The target was RNA pyrophosphohydrolase from Micromonosporaceae.

Target sequence: MALERIVLVALVDRSGAVLLRNRDERSTTRPDRWSLPGGGAQPKESPEQAAVRIVAEQTGLTISPELRMAWRGRLPDPVAEVYLFATATTATVADIPSDPVPGAIRRRGDYFLEFVPGPDVLSGRSFTPASGYVLGDFLSSMHYRELAARIDPYEIA

Starting minibinder sequence: MSFEEIVALFEREIREHLEENDGSITPSDLFRIYFLVLQKVEDSIDDEVYNRLFAFFREEFRRLQ

A model of the two together, with the target as the first chain:
Amino acid sequence: MALERIVLVALVDRSGAVLLRNRDERSTTRPDRWSLPGGGAQPKESPEQAAVRIVAEQTGLTISPELRMAWRGRLPDPVAEVYLFATATTATVADIPSDPVPGAIRRRGDYFLEFVPGPDVLSGRSFTPASGYVLGDFLSSMHYRELAARIDPYEIA
Amino acid sequence: MSFEEIVALFEREIREHLEENDGSITPSDLFRIYFLVLQKVEDSIDDEVYNRLFAFFREEFRRLQ
């Protein structure tokens, strides 16, 4: 049996907020399950190619294929190879194409999208298991701190 | 698995973490361990047990902070 390859992407904005998805509560019996943008890599895709495609499909944002891997490992039951990429973004909620919905920040299909400040990510939220696991590791990492603290002094708004 | 059995599994993972990390555990470690345990069991539990586990975890997370 071929090992499933799962790709997750942490997009970190200038304030250290992480882009998360939450599934529409009307469509699940286990509501409030947050996740990173993510999904399965296709058989002929590299993990980096899958990251770019998944982010484009799920958020409408374009990211560079030159991605830094933040975490890689196998998670128990089912056994899958999981890749976490993390990258800075200059995008804001306004850059995310959205279905028209009352009061929602951004909606794409069955998901709401939100940049969640780093200190708030771990507070009171439930996650899909892969996203929860890698976020617990990533948010305490030097990689996250470097992304959250980086302001390119030569980048002019 | 019953709720009590899953809590026992979670507590075992915590003890193993503490042994490997000089008695130290952070809120991020607790989050990671909870989702590791959840990944092992979520397909074998009903929504009632799932929601009890989440409530249990939120209280443990609160105490650590």

All structures and effects described here were predicted by computation, and none was measured in an experiment.

## Variant 1: F35Y

F35Y, in the binder's second helix, was predicted to be beneficial. The starting design could not be placed reliably on the target, but the variant could. Its Y35 lay against target F127, P129, G132 and Y133 and hydrogen-bonded to the F127 backbone. Tyrosine differs from phenylalanine only by a hydroxyl, so that polar group probably helped fix the ring's position. This variant became the parent for further substitutions.

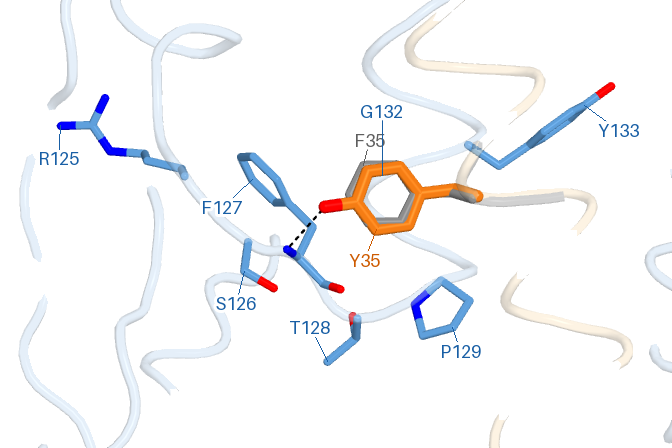
F35Y near target F127, P129, G132 and Y133, with the old side chain gray, the new one orange and target residues blue. Dashes in these pictures mark polar contacts in a single prediction; the text follows the consensus of the predictions, so the two can differ.

## Variant 2: Y50Q

The predicted effect of Y50Q, in the third helix, was strongly negative. The parent's Y50 had rested against target R30 and hydrogen-bonded to S126, whereas the variant had no dependable binding mode. Glutamine can form hydrogen bonds but lacks a broad, flat face to lay against arginine, which suggested that the ring mattered. Y50 was retained.

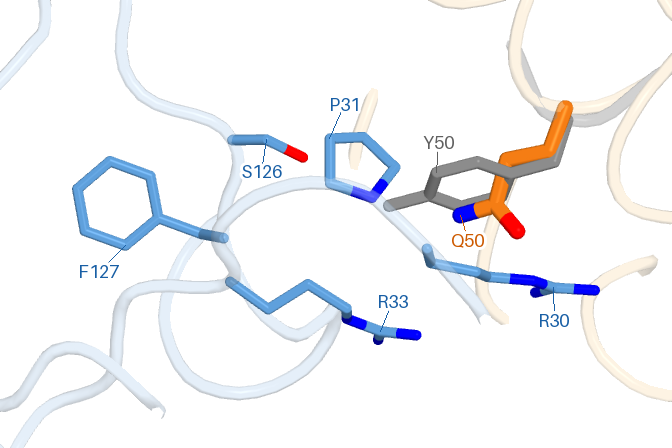
Y50Q, overlaid on the parent's pose, beside target R30, P31 and S126.

## Variant 3: Y50L+F61N

Y50L+F61N was predicted to be highly deleterious, and the placement again became uncertain. Leucine removed the ring that had met target R30, while asparagine replaced a nonpolar third-helix side chain that had touched target L122. Either loss could have been responsible, and neither substitution was kept.

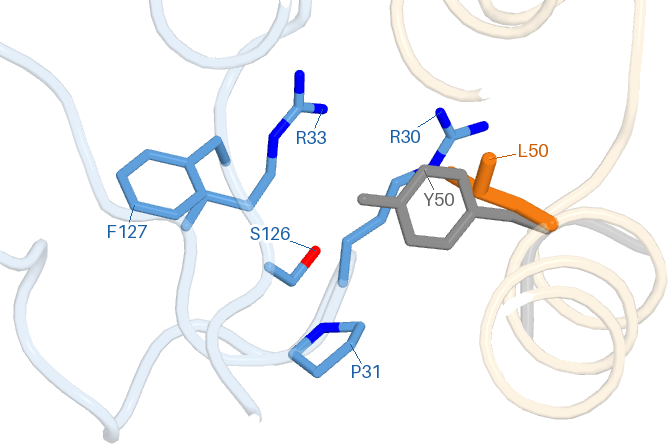
Y50L, superimposed on the parent's pose, near target R30, P31 and S126.

## Variant 4: L38D

For L38D, in the second helix, the predicted effect was severely negative. Binder L38 had leaned on target P129, and with aspartate no convincing complex emerged. Burying a carboxylate against a proline ring costs it its water without supplying a polar partner, a likely explanation here. The parent was unchanged.

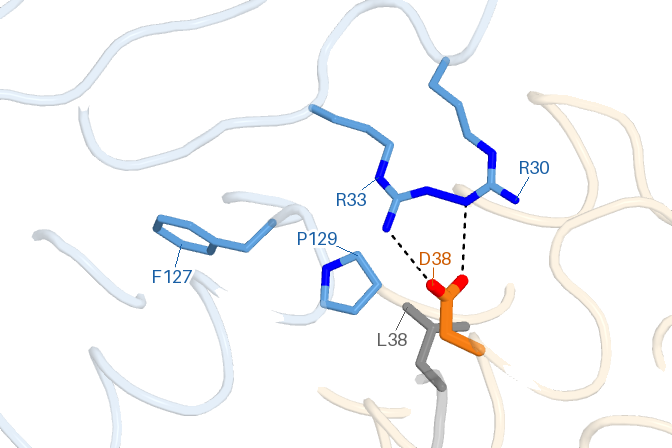
L38D with target R33, F127 and P129.

## Variant 5: Q39W

Q39W, also in the second helix, was predicted to be strongly beneficial. Binder Q39 had contacted target L75, P76 and P129 and hydrogen-bonded to the P76 backbone. Tryptophan kept the L75 and P129 contacts, reached I6, P78 and A80, and formed hydrogen bonds to the backbone at P76 and P78. Its large ring system seemed well suited to this nonpolar patch edged with backbone groups.

Elsewhere, binder S28 gained a hydrogen bond to target D137, and binder Y50 one to target R33. This variant became the parent.

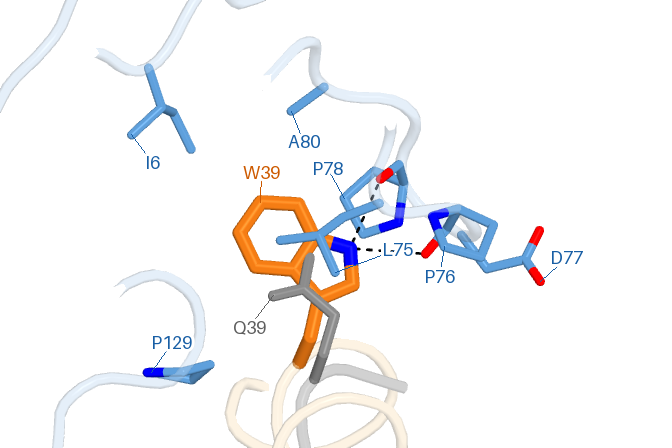
Q39W among target I6, L75, P76, P78, A80 and P129.

## Variant 6: S28N+I45L+Y50F

Together, S28N+I45L+Y50F had a positive predicted effect. In the second helix, N28 stayed against target G136 and traded serine's hydrogen bond with D137 for bonds to S140 and the G136 backbone. In the following loop, L45 preserved a main-chain hydrogen bond to target R30. F50 gave up the hydroxyl's bonds to target R33 and S126 but lay against R30, P31 and R33, and binder F54 also reached target P31.

No single substitution could be credited, although the hydroxyl at position 50 appeared dispensable. All three were carried forward.

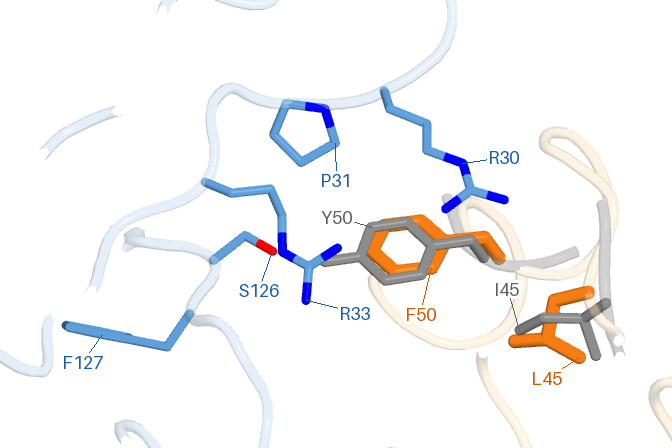
Y50F and I45L near target R30, P31, R33 and S126.

## Variant 7: D29Y+F31M

D29Y+F31M, both in the second helix, was predicted to be deleterious. Tyrosine removed a negative charge near target D137 but found no lasting contact of its own. Binder F31 had touched target L122, F127 and G132, while methionine reached only L122. A new hydrogen bond from binder R32 to target Y133 and a salt bridge from binder K40 to target D77 did not compensate. The two substitutions' effects could not be separated, and both were dropped.

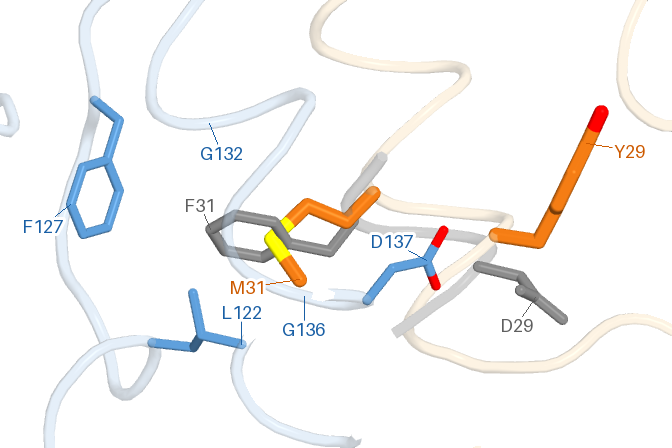
F31M and D29Y with target L122, F127, G132 and D137.

## Variant 8: L36Y

L36Y was predicted to be neutral. Both side chains at this second-helix position sat against target P76 and Y133, and the added hydroxyl found no partner on the target. The parent kept leucine.

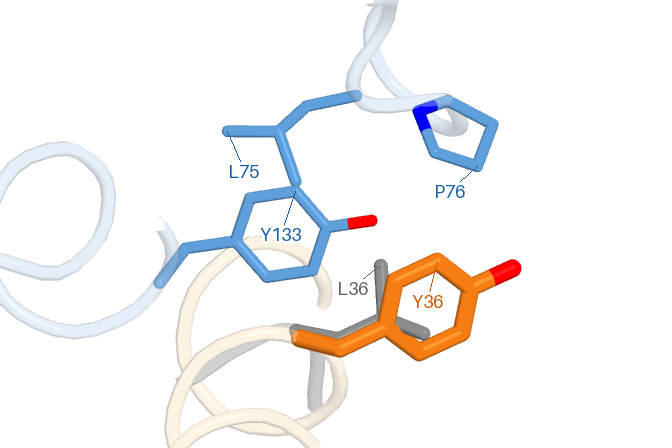
L36Y beside target P76 and Y133.

## Variant 9: F31A+L36Y

The predicted effect of F31A+L36Y was positive. Y36 made the same contacts as leucine, and since L36Y alone had been neutral on this parent, the gain pointed to F31A.

Alanine kept the contact with target L122 but gave up F127 and G132. Meanwhile, binder Y35 gained a hydrogen bond to the target backbone at R125, and binder D47 one at T29. Binder R32 settled against target G136 and lost its salt bridge to D137. Binder N28 lost its bond to the target's G136 backbone, and binder D29 no longer sat near the like-charged target D137. Removing bulk may have let the helix seat differently, improving the fit elsewhere. Both substitutions entered the parent.

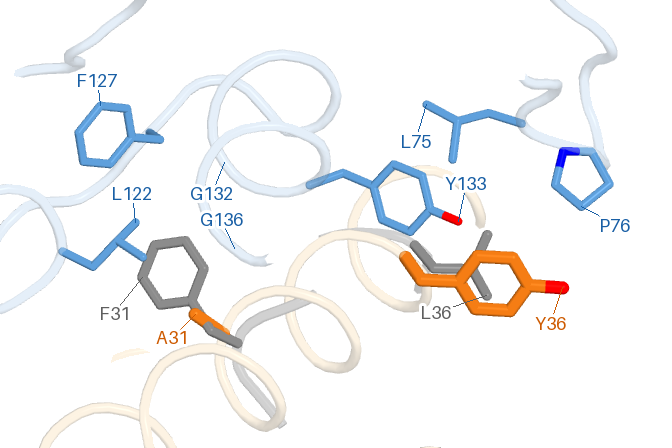
L36Y and F31A with target P76, L122, F127, G132 and Y133.

## Variant 10: K40R

K40R, in the second helix, made no appreciable predicted difference. Lysine and arginine alike only grazed target P76 and D77, so exchanging one positive side chain for another at the rim changed little. K40 stayed.

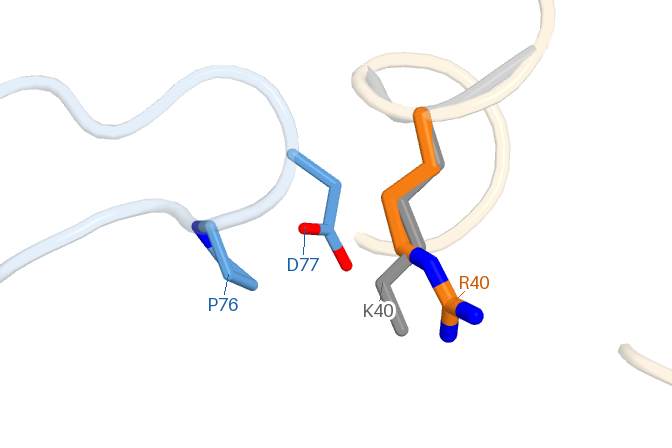
K40R next to target P76 and D77.

## Variant 11: Y35S

Y35S was predicted to be neutral. Serine lost tyrosine's contact with target F127 and its backbone hydrogen bonds to R125 and F127. It still touched target P129, G132 and Y133, however, and hydrogen-bonded to the Y133 backbone. Binder N28 also reached target L122, and binder F50 reached target R33. The replacement bond and these adjustments may have offset the missing ring. The parent retained Y35.

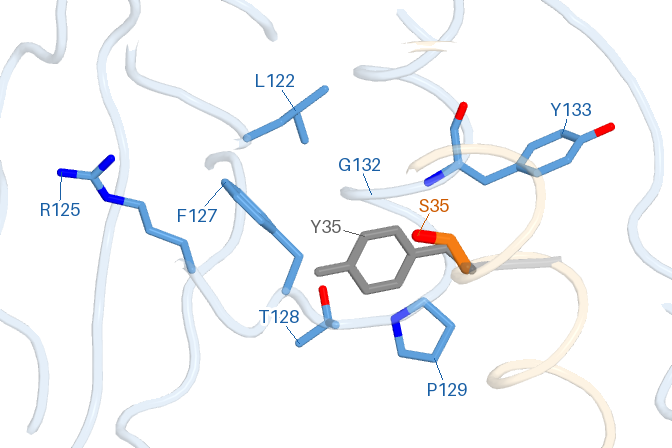
Y35S amid target R125, F127, P129, G132 and Y133.

## Variant 12: A31I

A31I was predicted to be strongly deleterious. Alanine had fitted against target L122, yet the larger isoleucine only brushed L122 and G132. Several changes seen with F31A were reversed: binder Y35 and D47 lost their bonds to the target backbone at R125 and T29, and binder R32 left target G136. Binder N28 and R32 regained their polar links to target G136 and D137, to no avail. The branched side chain probably kept the helix from seating as before. Alanine was kept.

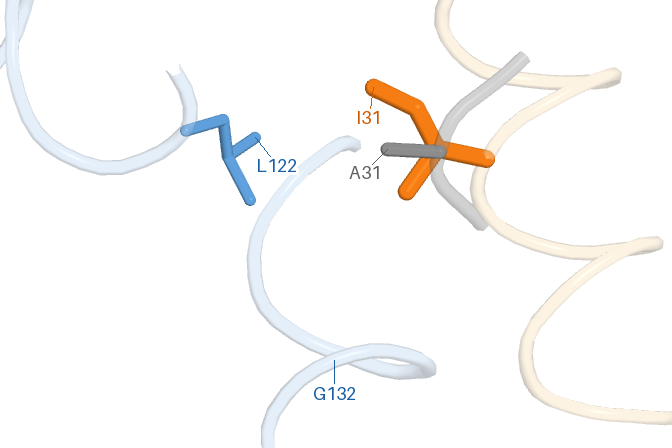
A31I facing target L122 and G132.

## Variant 13: R32Y+W39S

R32Y+W39S had a large negative predicted effect and left the binder without a well-defined position. In the parent, R32 had lain along target Y133, G136 and D137, and W39 had covered the patch around target I6, L75 and P78. Serine could hardly fill the space left by tryptophan, but losing a positive charge beside the target's aspartate may also have contributed. Neither substitution was adopted.

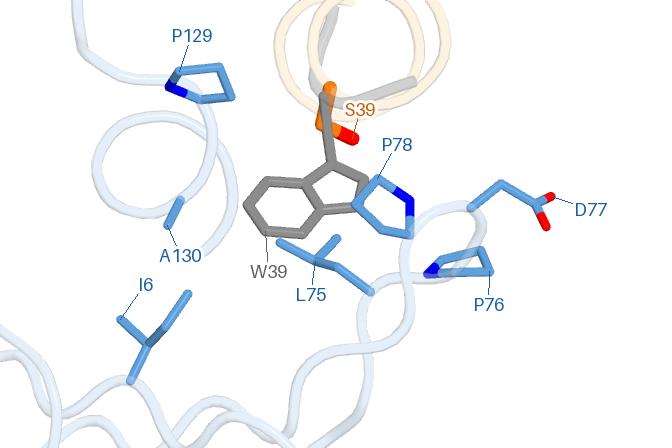
W39S, laid onto the parent's pose, with target I6, L75, P76, P78 and P129.

## Variant 14: Y36L

Restoring leucine with Y36L was predicted to be neutral. Contacts with target P76 and Y133 persisted, supporting the inference that alanine at binder position 31 had driven the gain in variant 9. Y36 remained in the parent.

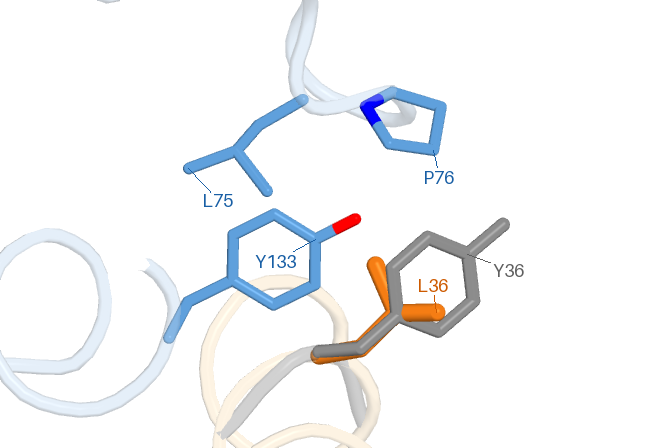
Y36L alongside target P76 and Y133.

## Variant 15: N51Y

The predicted effect of N51Y, in the third helix, was negligible. Asparagine had hydrogen-bonded to both the side chain and backbone of target T29, while tyrosine only skimmed T29, R30 and P31. Binder D47 also lost its bond to the target's T29 backbone and its close fit against R30, and binder F50 shifted from target P31 to R33. The contacts did not explain why these losses cost so little. N51 was retained.

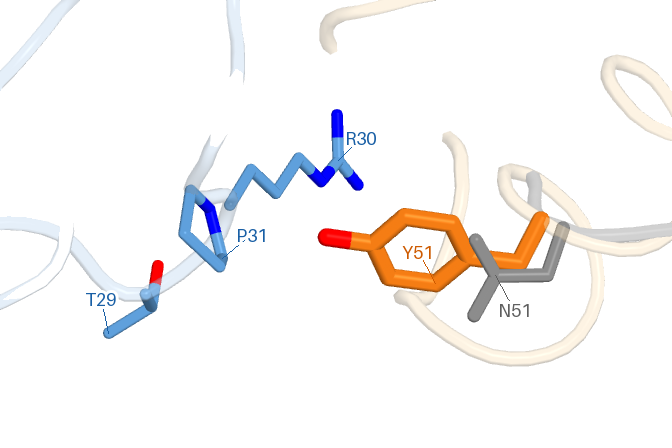
N51Y near target T29, R30 and P31.

## Variant 16: R32E+E42Q

R32E+E42Q, both in the second helix, was predicted to be severely deleterious, and no reliable arrangement was found. R32E put a negative charge where arginine had faced target D137. E42Q removed the charge from a residue that had touched target P129 and formed a salt bridge with target R33. Both plausibly spoiled the charge match, though their shares were unknown. The parent stood.

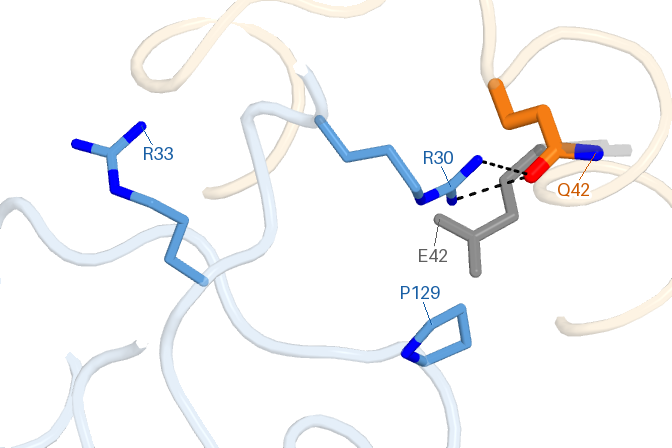
E42Q with target R30, R33 and P129.

## Variant 17: D46Q

D46Q, in the loop before the third helix, was neutral in the prediction. Both side chains had only marginal contact with target R30, so the aspartate's charge apparently contributed little. The substitution was not kept.

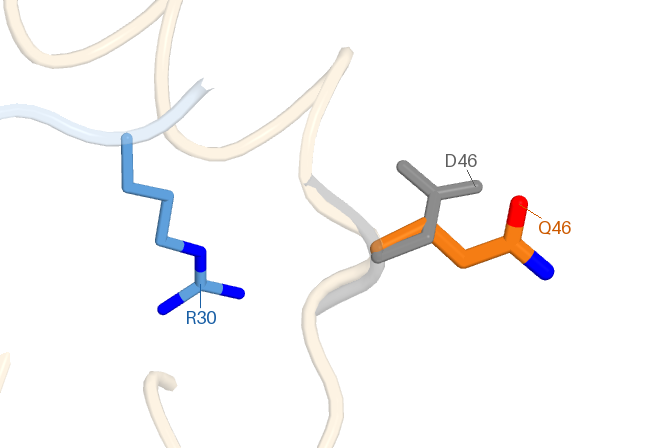
D46Q beside target R30.

## Variant 18: Y35L

For Y35L, the predicted effect was strongly negative, with no trustworthy placement of the binder. Leucine could not reproduce tyrosine's hydrogen bonds to the target backbone at R125 and F127. Tyrosine and serine had both been accommodated here, whereas leucine and the starting phenylalanine had not. That pattern suggested that a hydroxyl able to reach the target backbone mattered more than size. Y35 stayed.

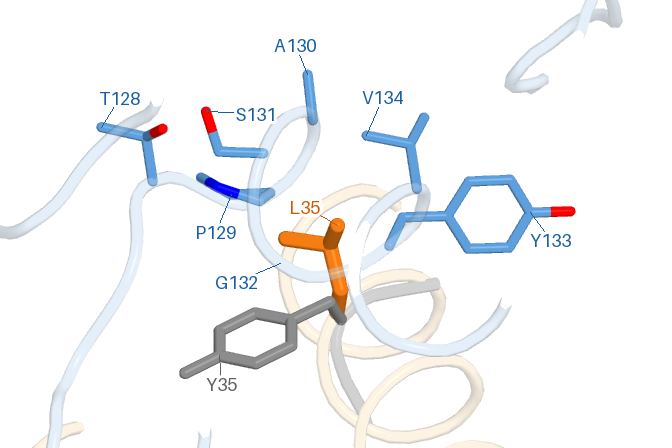
Y35L, overlaid on the parent's pose, near target P129, G132 and Y133.

## Variant 19: A31Q+F61L+Q65L

A31Q+F61L+Q65L was predicted to be highly deleterious. Q31 touched target L122 and added a hydrogen bond to the G132 backbone. As with isoleucine there, however, binder Y35 lost its bond to target R125, and binder R32 traded contact with target G136 for a salt bridge to D137.

L61 did not sustain phenylalanine's contacts with target L122 and S123, and the terminal L65 lost glutamine's faint contact with S123. Binder R58 also left target G124. Crowding at position 31 and loss of the ring at 61 were both plausible causes. None of the substitutions was kept.

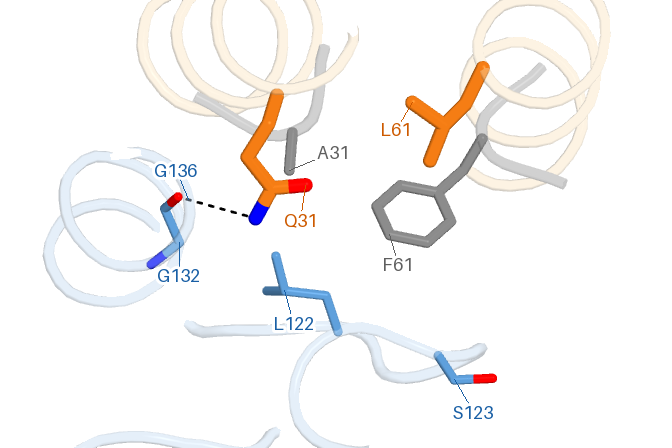
A31Q and F61L with target L122, S123, G132 and G136.

## The final design

Variant 9 was the best design overall, with a confidently modelled interface and a large predicted improvement over the start. It carried S28N+F31A+F35Y+L36Y+Q39W+I45L+Y50F.

Final sequence: MSFEEIVALFEREIREHLEENDGSITPNDLARIYYYVLWKVEDSLDDEVFNRLFAFFREEFRRLQ

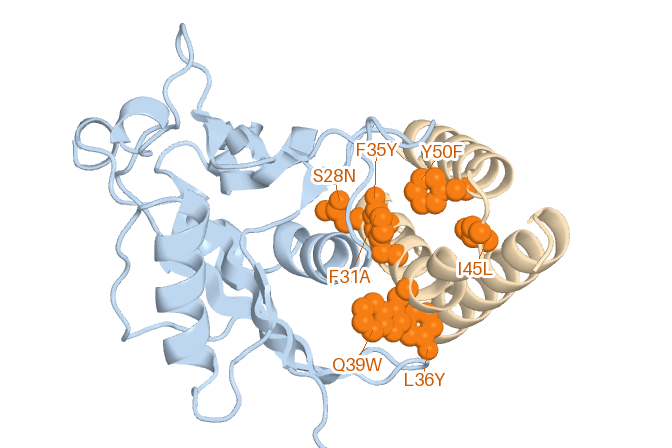
The final complex, with the target pale blue, the binder pale orange and side chains that differ from the start shown as orange spheres.

## What the predictions favored

The binder's second helix carried the clearest preferences. The predictions favored tryptophan at 39, covering target I6, L75, P78, A80 and P129, and a hydroxyl-bearing tyrosine or serine at 35, bonding to the target backbone. They preferred nonpolar leucine to aspartate at 38, against target P129, and a small alanine at 31, beside target L122.

In the third helix, they favored an aromatic ring at 50, against target R30 and P31. Binder F61 near target L122, R32 near target D137 and E42 paired with target R33 also looked worth preserving, although these were changed only in combinations. Binder D47, F54 and R58 contacted target loops but were never varied. Binder positions 36, 40, 46 and 51 tolerated the alternatives tried.

The predictions argued against added bulk at 31, a purely nonpolar side chain at 35, a negative charge at 38 and loss of the ring at 50. Extra contacts at one position were no guarantee of improvement, and they were best judged by what happened across the rest of the interface.